# Reading a nanobody interface on a Mu phage protein

The surface covered here belongs to a Mu phage protein from Shewanella, possibly a single domain of it. It spans strands bearing aromatic side chains, neighbouring loops, and charged helical residues.

Target: MDFNAIAKVTQDYEEACDQKSVLVDYLLKLIDRANGNLGIERVKQEAIKIMDCELAFQHRPVFNPQSDDCYCALDVVFTKNKDVDIIINTFYVHKYGFVFIKNADVYENWLTDREMDLLTDATLRDKVLSPIVSALLKHLEN

Starting nanobody: QVQLVESGGGLVQAGGSLRLSCAASGSITNDDAVGWYRQAPGKQRELVAAILGKGFVIYADSVKGRFTLSRDNAKNTVYLQMNSLKPEDTAVYYCNVRRKTEYWGQGTQVTVSS

Co-folded model of the target and the binder:
């Protein structure tokens, strides 16, 4: 890997993290505007609370060899007790705003590109919040 | 700057096929996201299909299995093959190239009659 390829990979990740921050900001603003009506509240800068469960957002790099791009993986982390963090959901964010989920090591597209004027409250509820709540509920099963 | 020219839209009966073309005036590289969006009257614009990087192709759920996105590097052209068309596919279809800036074509109308 030459210098230009290294610079590209690090630049792709930085741009993907910027897109991830925009997605998280829209999500948190939706939660704030809902003012408790969704049963979800923001409890920290980048944490939410649902049914007495605290969820935090963390990020890490992931390389997709199919696109030759580095994505920002946005992990949704459930802190079950003070010493145990469990990743319940991961969204993969591309530098141009595409968001993916992963099923059995295969990236599945989210199928809507993140554009400023297309990132609606309905999209955030249906494509981001609903999967997070579903994943949490499954984790709360016996 | 890249100029994008769409063609191939038109009127077709349900169950029919159309092939949209998007000719780019400049080179498209693996760093570009290239694809198609559509906008029906009274609806928000939505992604139909895109090629990311070397050949990672994504599709909207509503078109998976019916539409095929491809690229001809020699002609610097992107194609959308649309099969088994439904009235719900009626929209203006826009070619898109995304890099640091976004480039859009002017759109081509696709109308699917029942």
């Amino acid at each position: 890997m030459d210098f230009n390829a290294i610079a590209k990979v690090t630049q792709d990740y930085e741009e993907a993290c910027d897109q991830k921050s925009v997605l998280v900001d829209y999500l948190l603003k939706l939660i704030d505007r809902a003012n408790g009506n969704l049963g979800i509240e923001r409890v920290k800068q980048e944490a939410i609370k649902i049914m007495d469960c605290e969820l935090a957002f963390q990020h890490r790099p992931v390389f997709n060899p199919q696109s030759d791009d580095c994505y920002c993986a946005l992990d949704v982390v459930f802190t079950k007790n003070k010493d145990v963090d469990i990743i319940i959901n991961t969204f993969y964010v591309h530098k141009y705003g595409f968001v993916f989920i992963k099923n059995a090591d295969v990236y599945e597209n989210w199928l809507t590109d993140r554009e400023m004027d297309l990132l609606t409250d309905a999209t955030l509820r249906d494509k981001v919040l609903s999967p997070i709540v579903s994943a949490l509920l499954k984790h709360l099963e016996n | 700057q890249v100029q994008l020219v769409e063609s191939g839209g038109g009127l077709v009966q349900a169950g029919g096929s159309l092939r949209l073309s998007c000719a780019a005036s400049g080179s498209i590289t693996n760093d570009d996201a290239v694809g198609w969006y559509r906008q029906a009257p009274g609806k928000q614009r939505e992604l139909v299909a895109a090629i990311l990087g070397k050949g990672f192709v994504i599709y909207a759920d509503s078109v998976k299995g019916r539409f095929t996105l491809s690229r001809d590097n020699a002609k610097n052209t992107v194609y959308l093959q649309m099969n088994s068309l439904k009235p719900e596919d009626t929209a203006v279809y826009y070619c898109n190239v995304r890099r640091k800036t976004e480039y859009w074509g002017q759109g081509t109308q696709v109308t699917v009659s029942s």

All structures and binding effects are computed, not measured. Numbering runs sequentially along each chain, not by an antibody scheme. Every swap is in the nanobody, and each mutant is built on and compared with the baseline, the best design so far.

## Mutant 1

True or false: with tyrosines in place of Phe56 and Arg98, the nanobody binds less tightly.

Prediction: true, much less tightly. Phe56 in CDR2 normally rests on target Gln66, Ser67 and Phe100, while Arg98 in CDR3 forms salt bridges with target Asp113 and Glu115. The mutant has no reliable pose. Losing the charge may matter, but the swaps are not separated here.

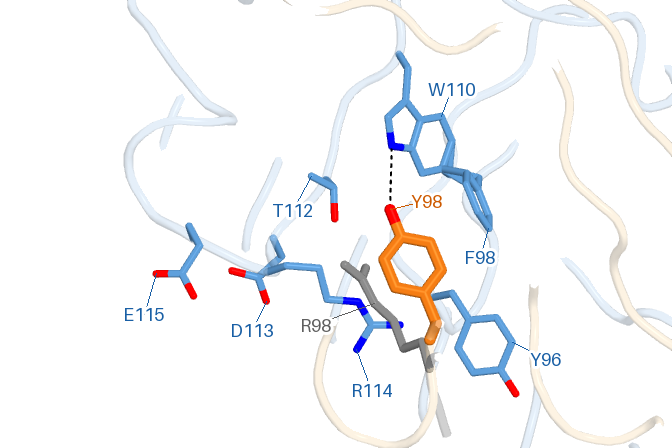
Tyrosine in place of Arg98 near target Tyr96, Asp113 and Glu115, with the old side chain gray, the new orange and the target blue. Only one of the repeated predictions is pictured each time, with dashes for its possible hydrogen bonds; the text goes by what most predictions agree on, which may be fewer bonds.

## Mutant 2

True or false: proline in place of Lys54 changes binding very little.

Prediction: false; binding deteriorates sharply. This CDR2 lysine lies against target Asp68, and no dependable pose emerges with proline. Its ring restricts the backbone, which this version of the loop may not tolerate.

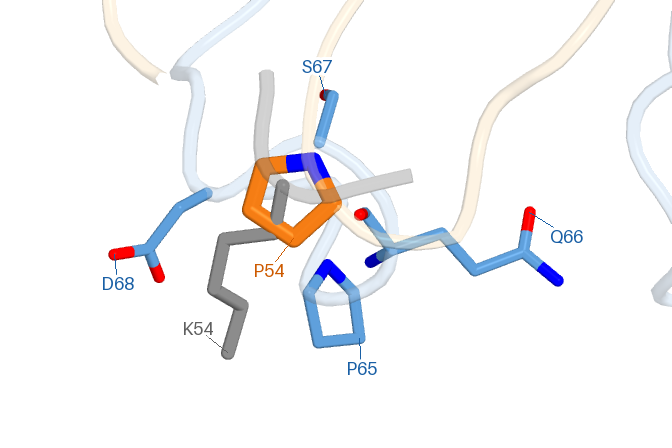
Proline in place of Lys54, overlaid on the earlier pose beside target Ser67 and Asp68.

## Mutant 3

Would serine in place of Thr29 make binding weaker or stronger?

Prediction: stronger, most likely. Neither residue at this CDR1 position touches the target steadily, so the effect seems indirect. Elsewhere, nanobody Tyr37 meets target Arg114, and nanobody Glu102 pairs with that arginine and is no longer near target Glu115. Nanobody Asp31 loses a hydrogen bond to target Tyr96. Ser29 joins the baseline.

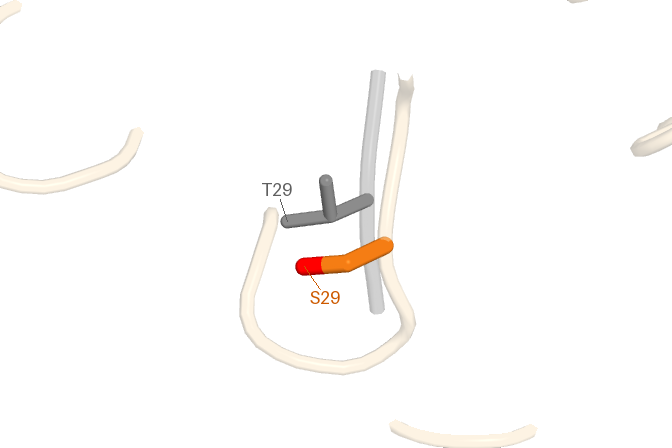
Serine in place of Thr29, with no target residue near enough to draw.

## Mutant 4

How is binding affected by proline in place of Lys54 plus asparagine in place of Gly55?

Prediction: positively. In this baseline, Lys54 has a salt bridge to target Asp68 and hydrogen bonds to the backbone of target Pro65 and Ser67. Proline gives these up but nestles against Ser67 and Asp68. Asn55 forms a backbone-to-backbone hydrogen bond with target Gln66, which glycine only grazed.

Both swaps are kept. Proline fared badly in Mutant 2, so its effect apparently depends on Asn55, Ser29 or both.

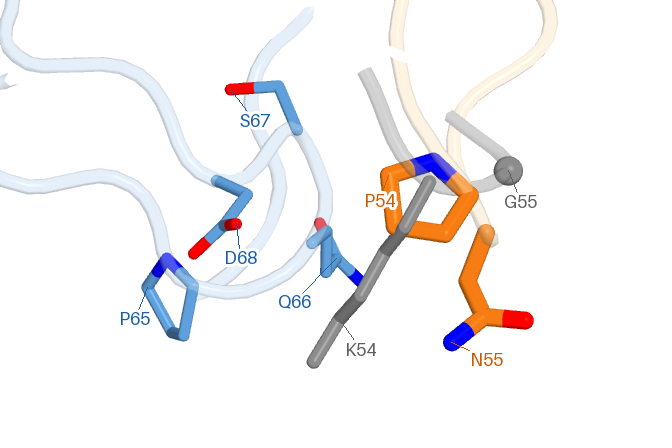
Proline and asparagine in place of Lys54 and Gly55, beside target Pro65 through Asp68.

## Mutant 5

True or false: glutamate in place of Leu52 plus serine in place of Asn55 loosens binding.

Prediction: true, greatly. No credible pose remains. Leu52 in CDR2 sits on target Phe98 and Phe100, where burying a charge should be costly, though replacing Asn55 could also contribute.

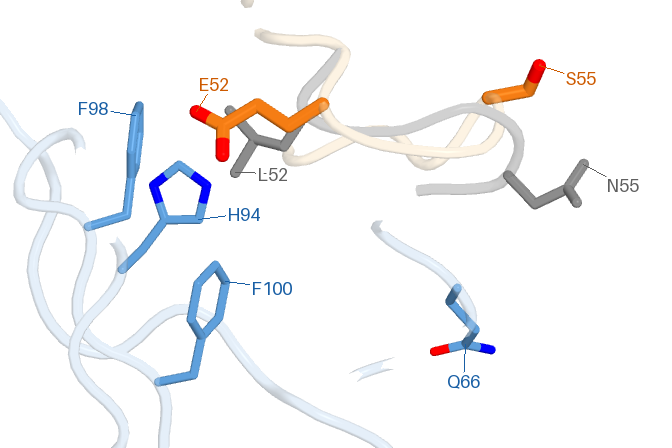
Glutamate and serine in place of Leu52 and Asn55, overlaid on the earlier pose near target Gln66, Phe98 and Phe100.

## Mutant 6

True or false: isoleucine in place of Arg99 makes little difference to binding.

Prediction: false; binding worsens markedly. This CDR3 arginine only brushes target Tyr96, yet the mutant has no trustworthy pose. The contacts do not explain this.

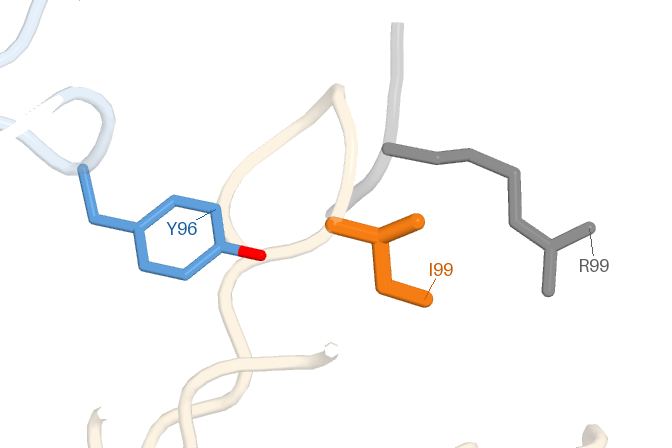
Isoleucine in place of Arg99 near target Tyr96.

## Mutant 7

Would proline in place of Asn55 weaken or strengthen binding?

Prediction: weaken it, by a lot. The pose becomes uncertain. Proline has no backbone NH and limits how the loop can turn, plausibly disrupting the backbone pairing with target Gln66.

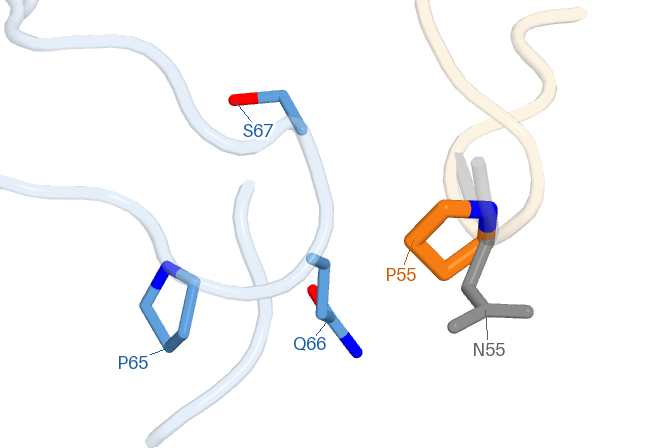
Proline in place of Asn55, overlaid on the earlier pose beside target Gln66.

## Mutant 8

What happens to binding with histidine in place of Asn55 and tyrosine in place of Phe56?

Prediction: it suffers badly. The nanobody shifts, and neither new residue holds a steady contact. Gone are Asn55's bond to target Gln66 and Phe56's packing on target Gln66, Ser67, Phe100 and Tyr107. Either swap could be responsible.

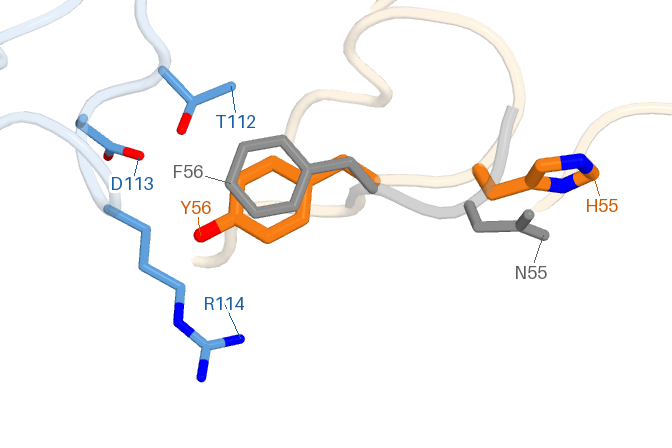
Histidine and tyrosine in place of Asn55 and Phe56, with the old binder overlaid on the new pose and target Thr112, Asp113 and Arg114 drawn.

## Mutant 9

True or false: the mutant with methionine in place of Arg98 binds less tightly.

Prediction: true, far less tightly. No convincing pose is found. Methionine might mimic arginine's packing on target Tyr96, and it avoids repelling target Arg114, but it cannot form the salt bridge to target Asp113. As in Mutant 1, that charge looks important.

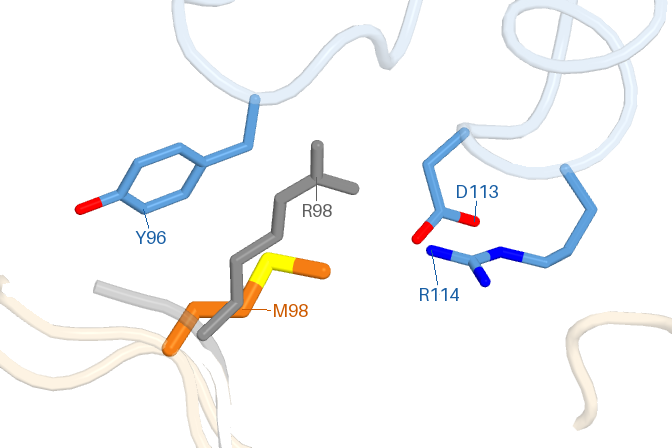
Methionine in place of Arg98, overlaid on the earlier pose near target Tyr96, Asp113 and Arg114.

## Mutant 10

True or false: serine in place of Gly53 leaves binding much the same.

Prediction: false; binding falls steeply. Serine presses on target Ser67, which glycine barely reached, and the pose moves. Nanobody Asp31 regains its bond to target Tyr96, but Pro54 and Asn55 lose their hold on the target loop. This CDR2 turn may need glycine's smallness or flexibility.

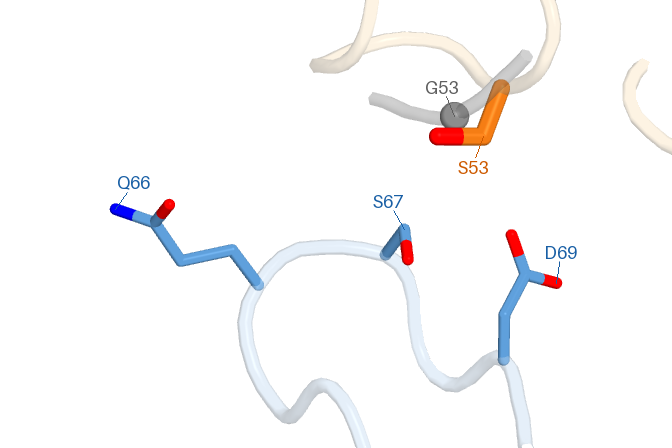
Serine in place of Gly53 near target Gln66, Ser67 and Asp69.

## Mutant 11

Would binding be weaker or stronger with serine in place of Ile58?

Prediction: much weaker, most likely. Ile58 in CDR2 covers target Phe98, Phe100 and Asn109. Serine is probably too small and polar to shield those rings, and the mutant lacks a reliable pose.

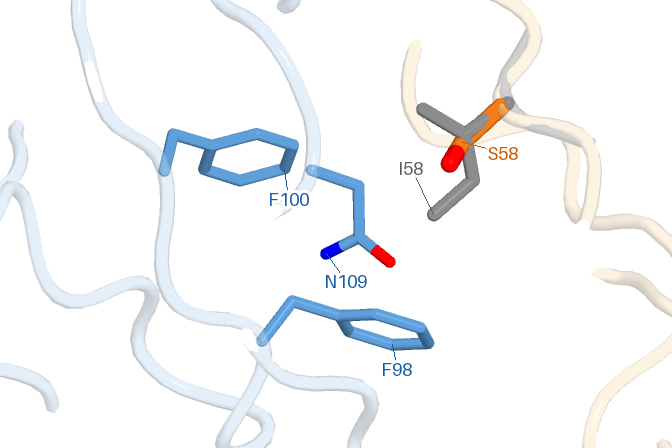
Serine in place of Ile58, overlaid on the earlier pose by target Phe98, Phe100 and Asn109.

## Mutant 12

How does serine in place of Phe56 affect binding?

Prediction: very negatively. The ring's packing gives way to glancing contacts with target Asn64, Ser67 and Tyr71. Nanobody Pro54 also leaves target Ser67 and Asp68, suggesting that the ring helps seat the whole loop.

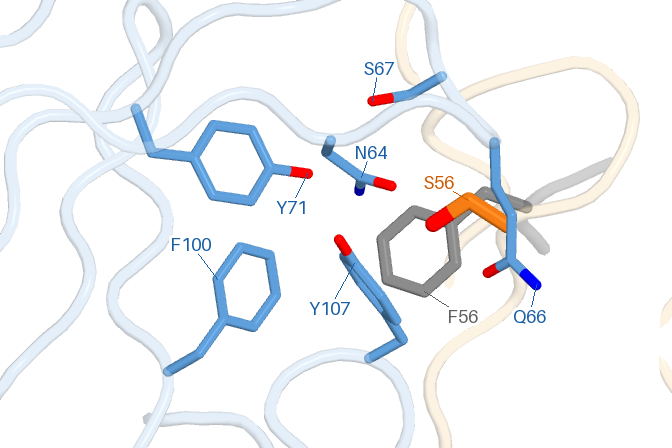
Serine in place of Phe56 among target Asn64, Ser67, Tyr71 and Phe100.

## Mutant 13

True or false: isoleucine in place of Leu52 plus arginine in place of Glu102 weakens binding.

Prediction: true. Isoleucine keeps target Phe98 and Phe100 and adds His94, while nanobody Phe56 gains a backbone bond to target Gln66. In CDR3, Arg102 trades glutamate's salt bridge with target Arg114 for one with target Asp113, and nanobody Trp104 loses Arg114 too. Releasing Arg114 may outweigh the gains, but neither swap is tested alone.

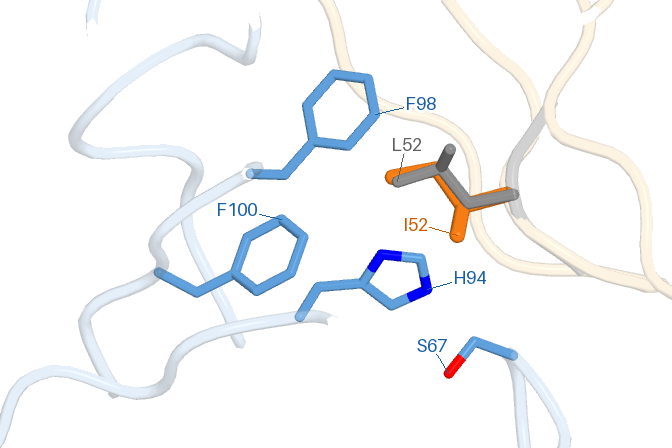
Isoleucine in place of Leu52 near target His94, Phe98 and Phe100.

## Mutant 14

True or false: threonine in place of Pro54 plus glutamine in place of Phe56 hardly alters binding.

Prediction: false; binding declines severely. Glutamine retains much of the packing and hydrogen-bonds to target Asn64 and Tyr71, but threonine merely skims the target loop. The pose shifts, and nanobody Tyr37 and Arg98 lose their bonds to target Asp113. New hydrogen bonds apparently do not compensate.

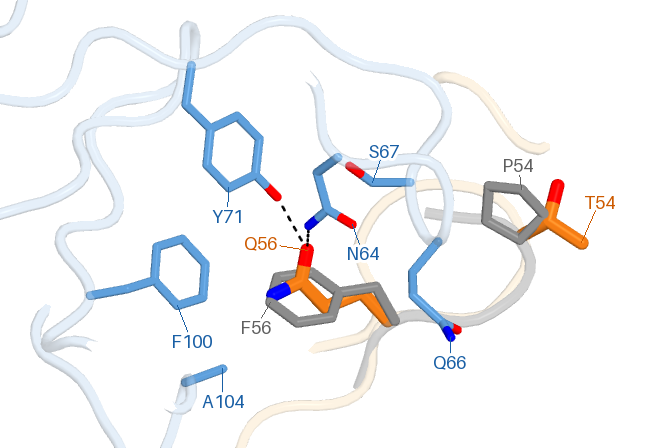
Threonine and glutamine in place of Pro54 and Phe56, with the old binder overlaid on the new pose near target Asn64, Ser67 and Tyr71.

## Mutant 15

Would asparagine in place of Phe56 give weaker or stronger binding?

Prediction: far weaker, most likely. No dependable pose appears. A short polar amide is presumably a poor partner for target Phe100 and Tyr107.

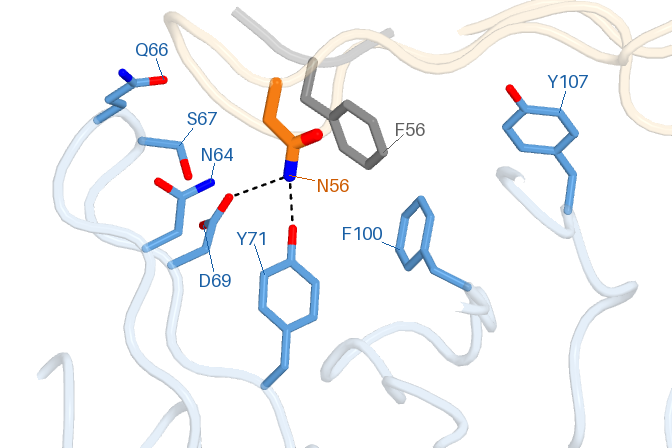
Asparagine in place of Phe56 near target Gln66, Phe100 and Tyr107.

## Mutant 16

How is binding affected by leucine in place of Phe56?

Prediction: negatively, and heavily so. Leucine still touches target Gln66 and Ser67 but misses Phe100 and Tyr107. Being hydrophobic seems insufficient without the ring's reach and flat shape.

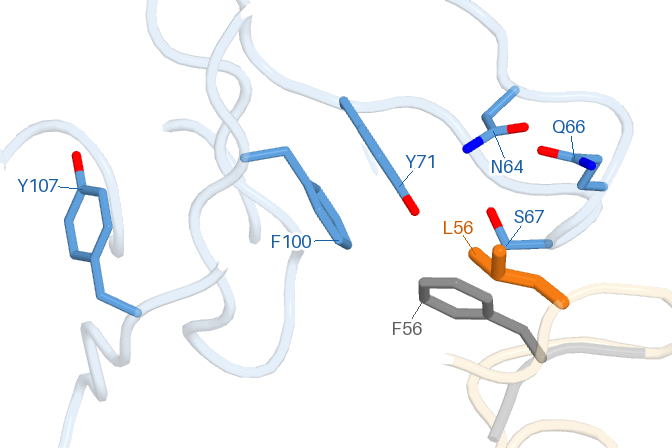
Leucine in place of Phe56 near target Gln66, Ser67, Phe100 and Tyr107.

## Mutant 17

True or false: tyrosine in place of Phe56, on its own, makes binding less tight.

Prediction: true, by a wide margin. Tyrosine keeps target Gln66, Ser67 and Phe100, but hydrogen-bonds to the backbone of target Tyr107 instead of packing on that residue. Nanobody Pro54 loses target Asp68. The added hydroxyl may nudge the loop, though these modest changes do not fully explain so large a drop.

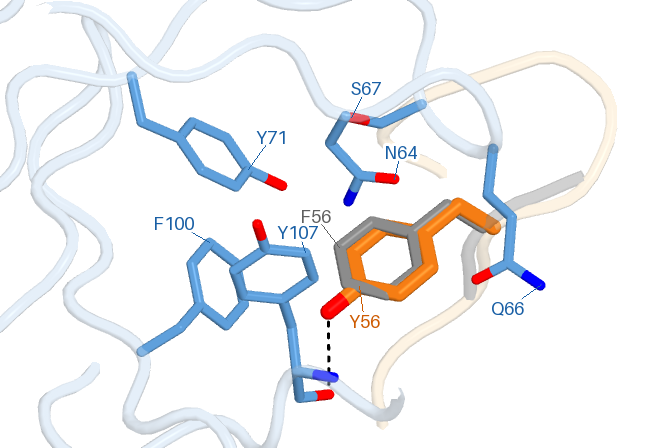
Tyrosine in place of Phe56 near target Gln66, Ser67, Phe100 and Tyr107.

## What this target wants

The best design is Mutant 4, carrying Ser29, Pro54 and Asn55. It has a confidently modelled interface and is predicted to bind far better than the starting nanobody.

Final nanobody: QVQLVESGGGLVQAGGSLRLSCAASGSISNDDAVGWYRQAPGKQRELVAAILGPNFVIYADSVKGRFTLSRDNAKNTVYLQMNSLKPEDTAVYYCNVRRKTEYWGQGTQVTVSS

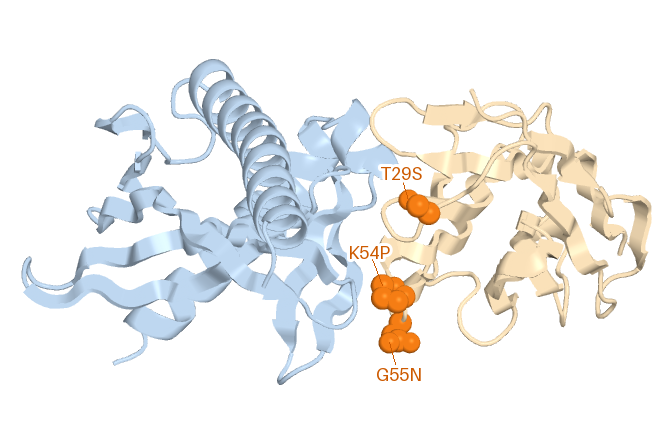
The final complex, with the target pale blue, the nanobody pale orange and the changed side chains as orange spheres.

The predictions favor hydrophobic cover for target Phe98 and Phe100, supplied by nanobody Leu47, Leu52, Phe56 and Ile58. At position 56 they favor phenylalanine over every smaller, polar or hydroxyl-bearing alternative tried. Against target Gln66 through Asp68, they favor the nanobody turn of Gly53, Pro54 and Asn55, supported by Ser29 in the background.

Around this core, the favored design pairs opposite charges: nanobody Arg98 with target Asp113, Glu102 with target Arg114, and Asp31 with target Lys8. The predictions argue against polar residues over the aromatic patch, neutralizing Arg98, enlarging Gly53, putting proline at 55, or assuming that a light contact such as Arg99 is free to change.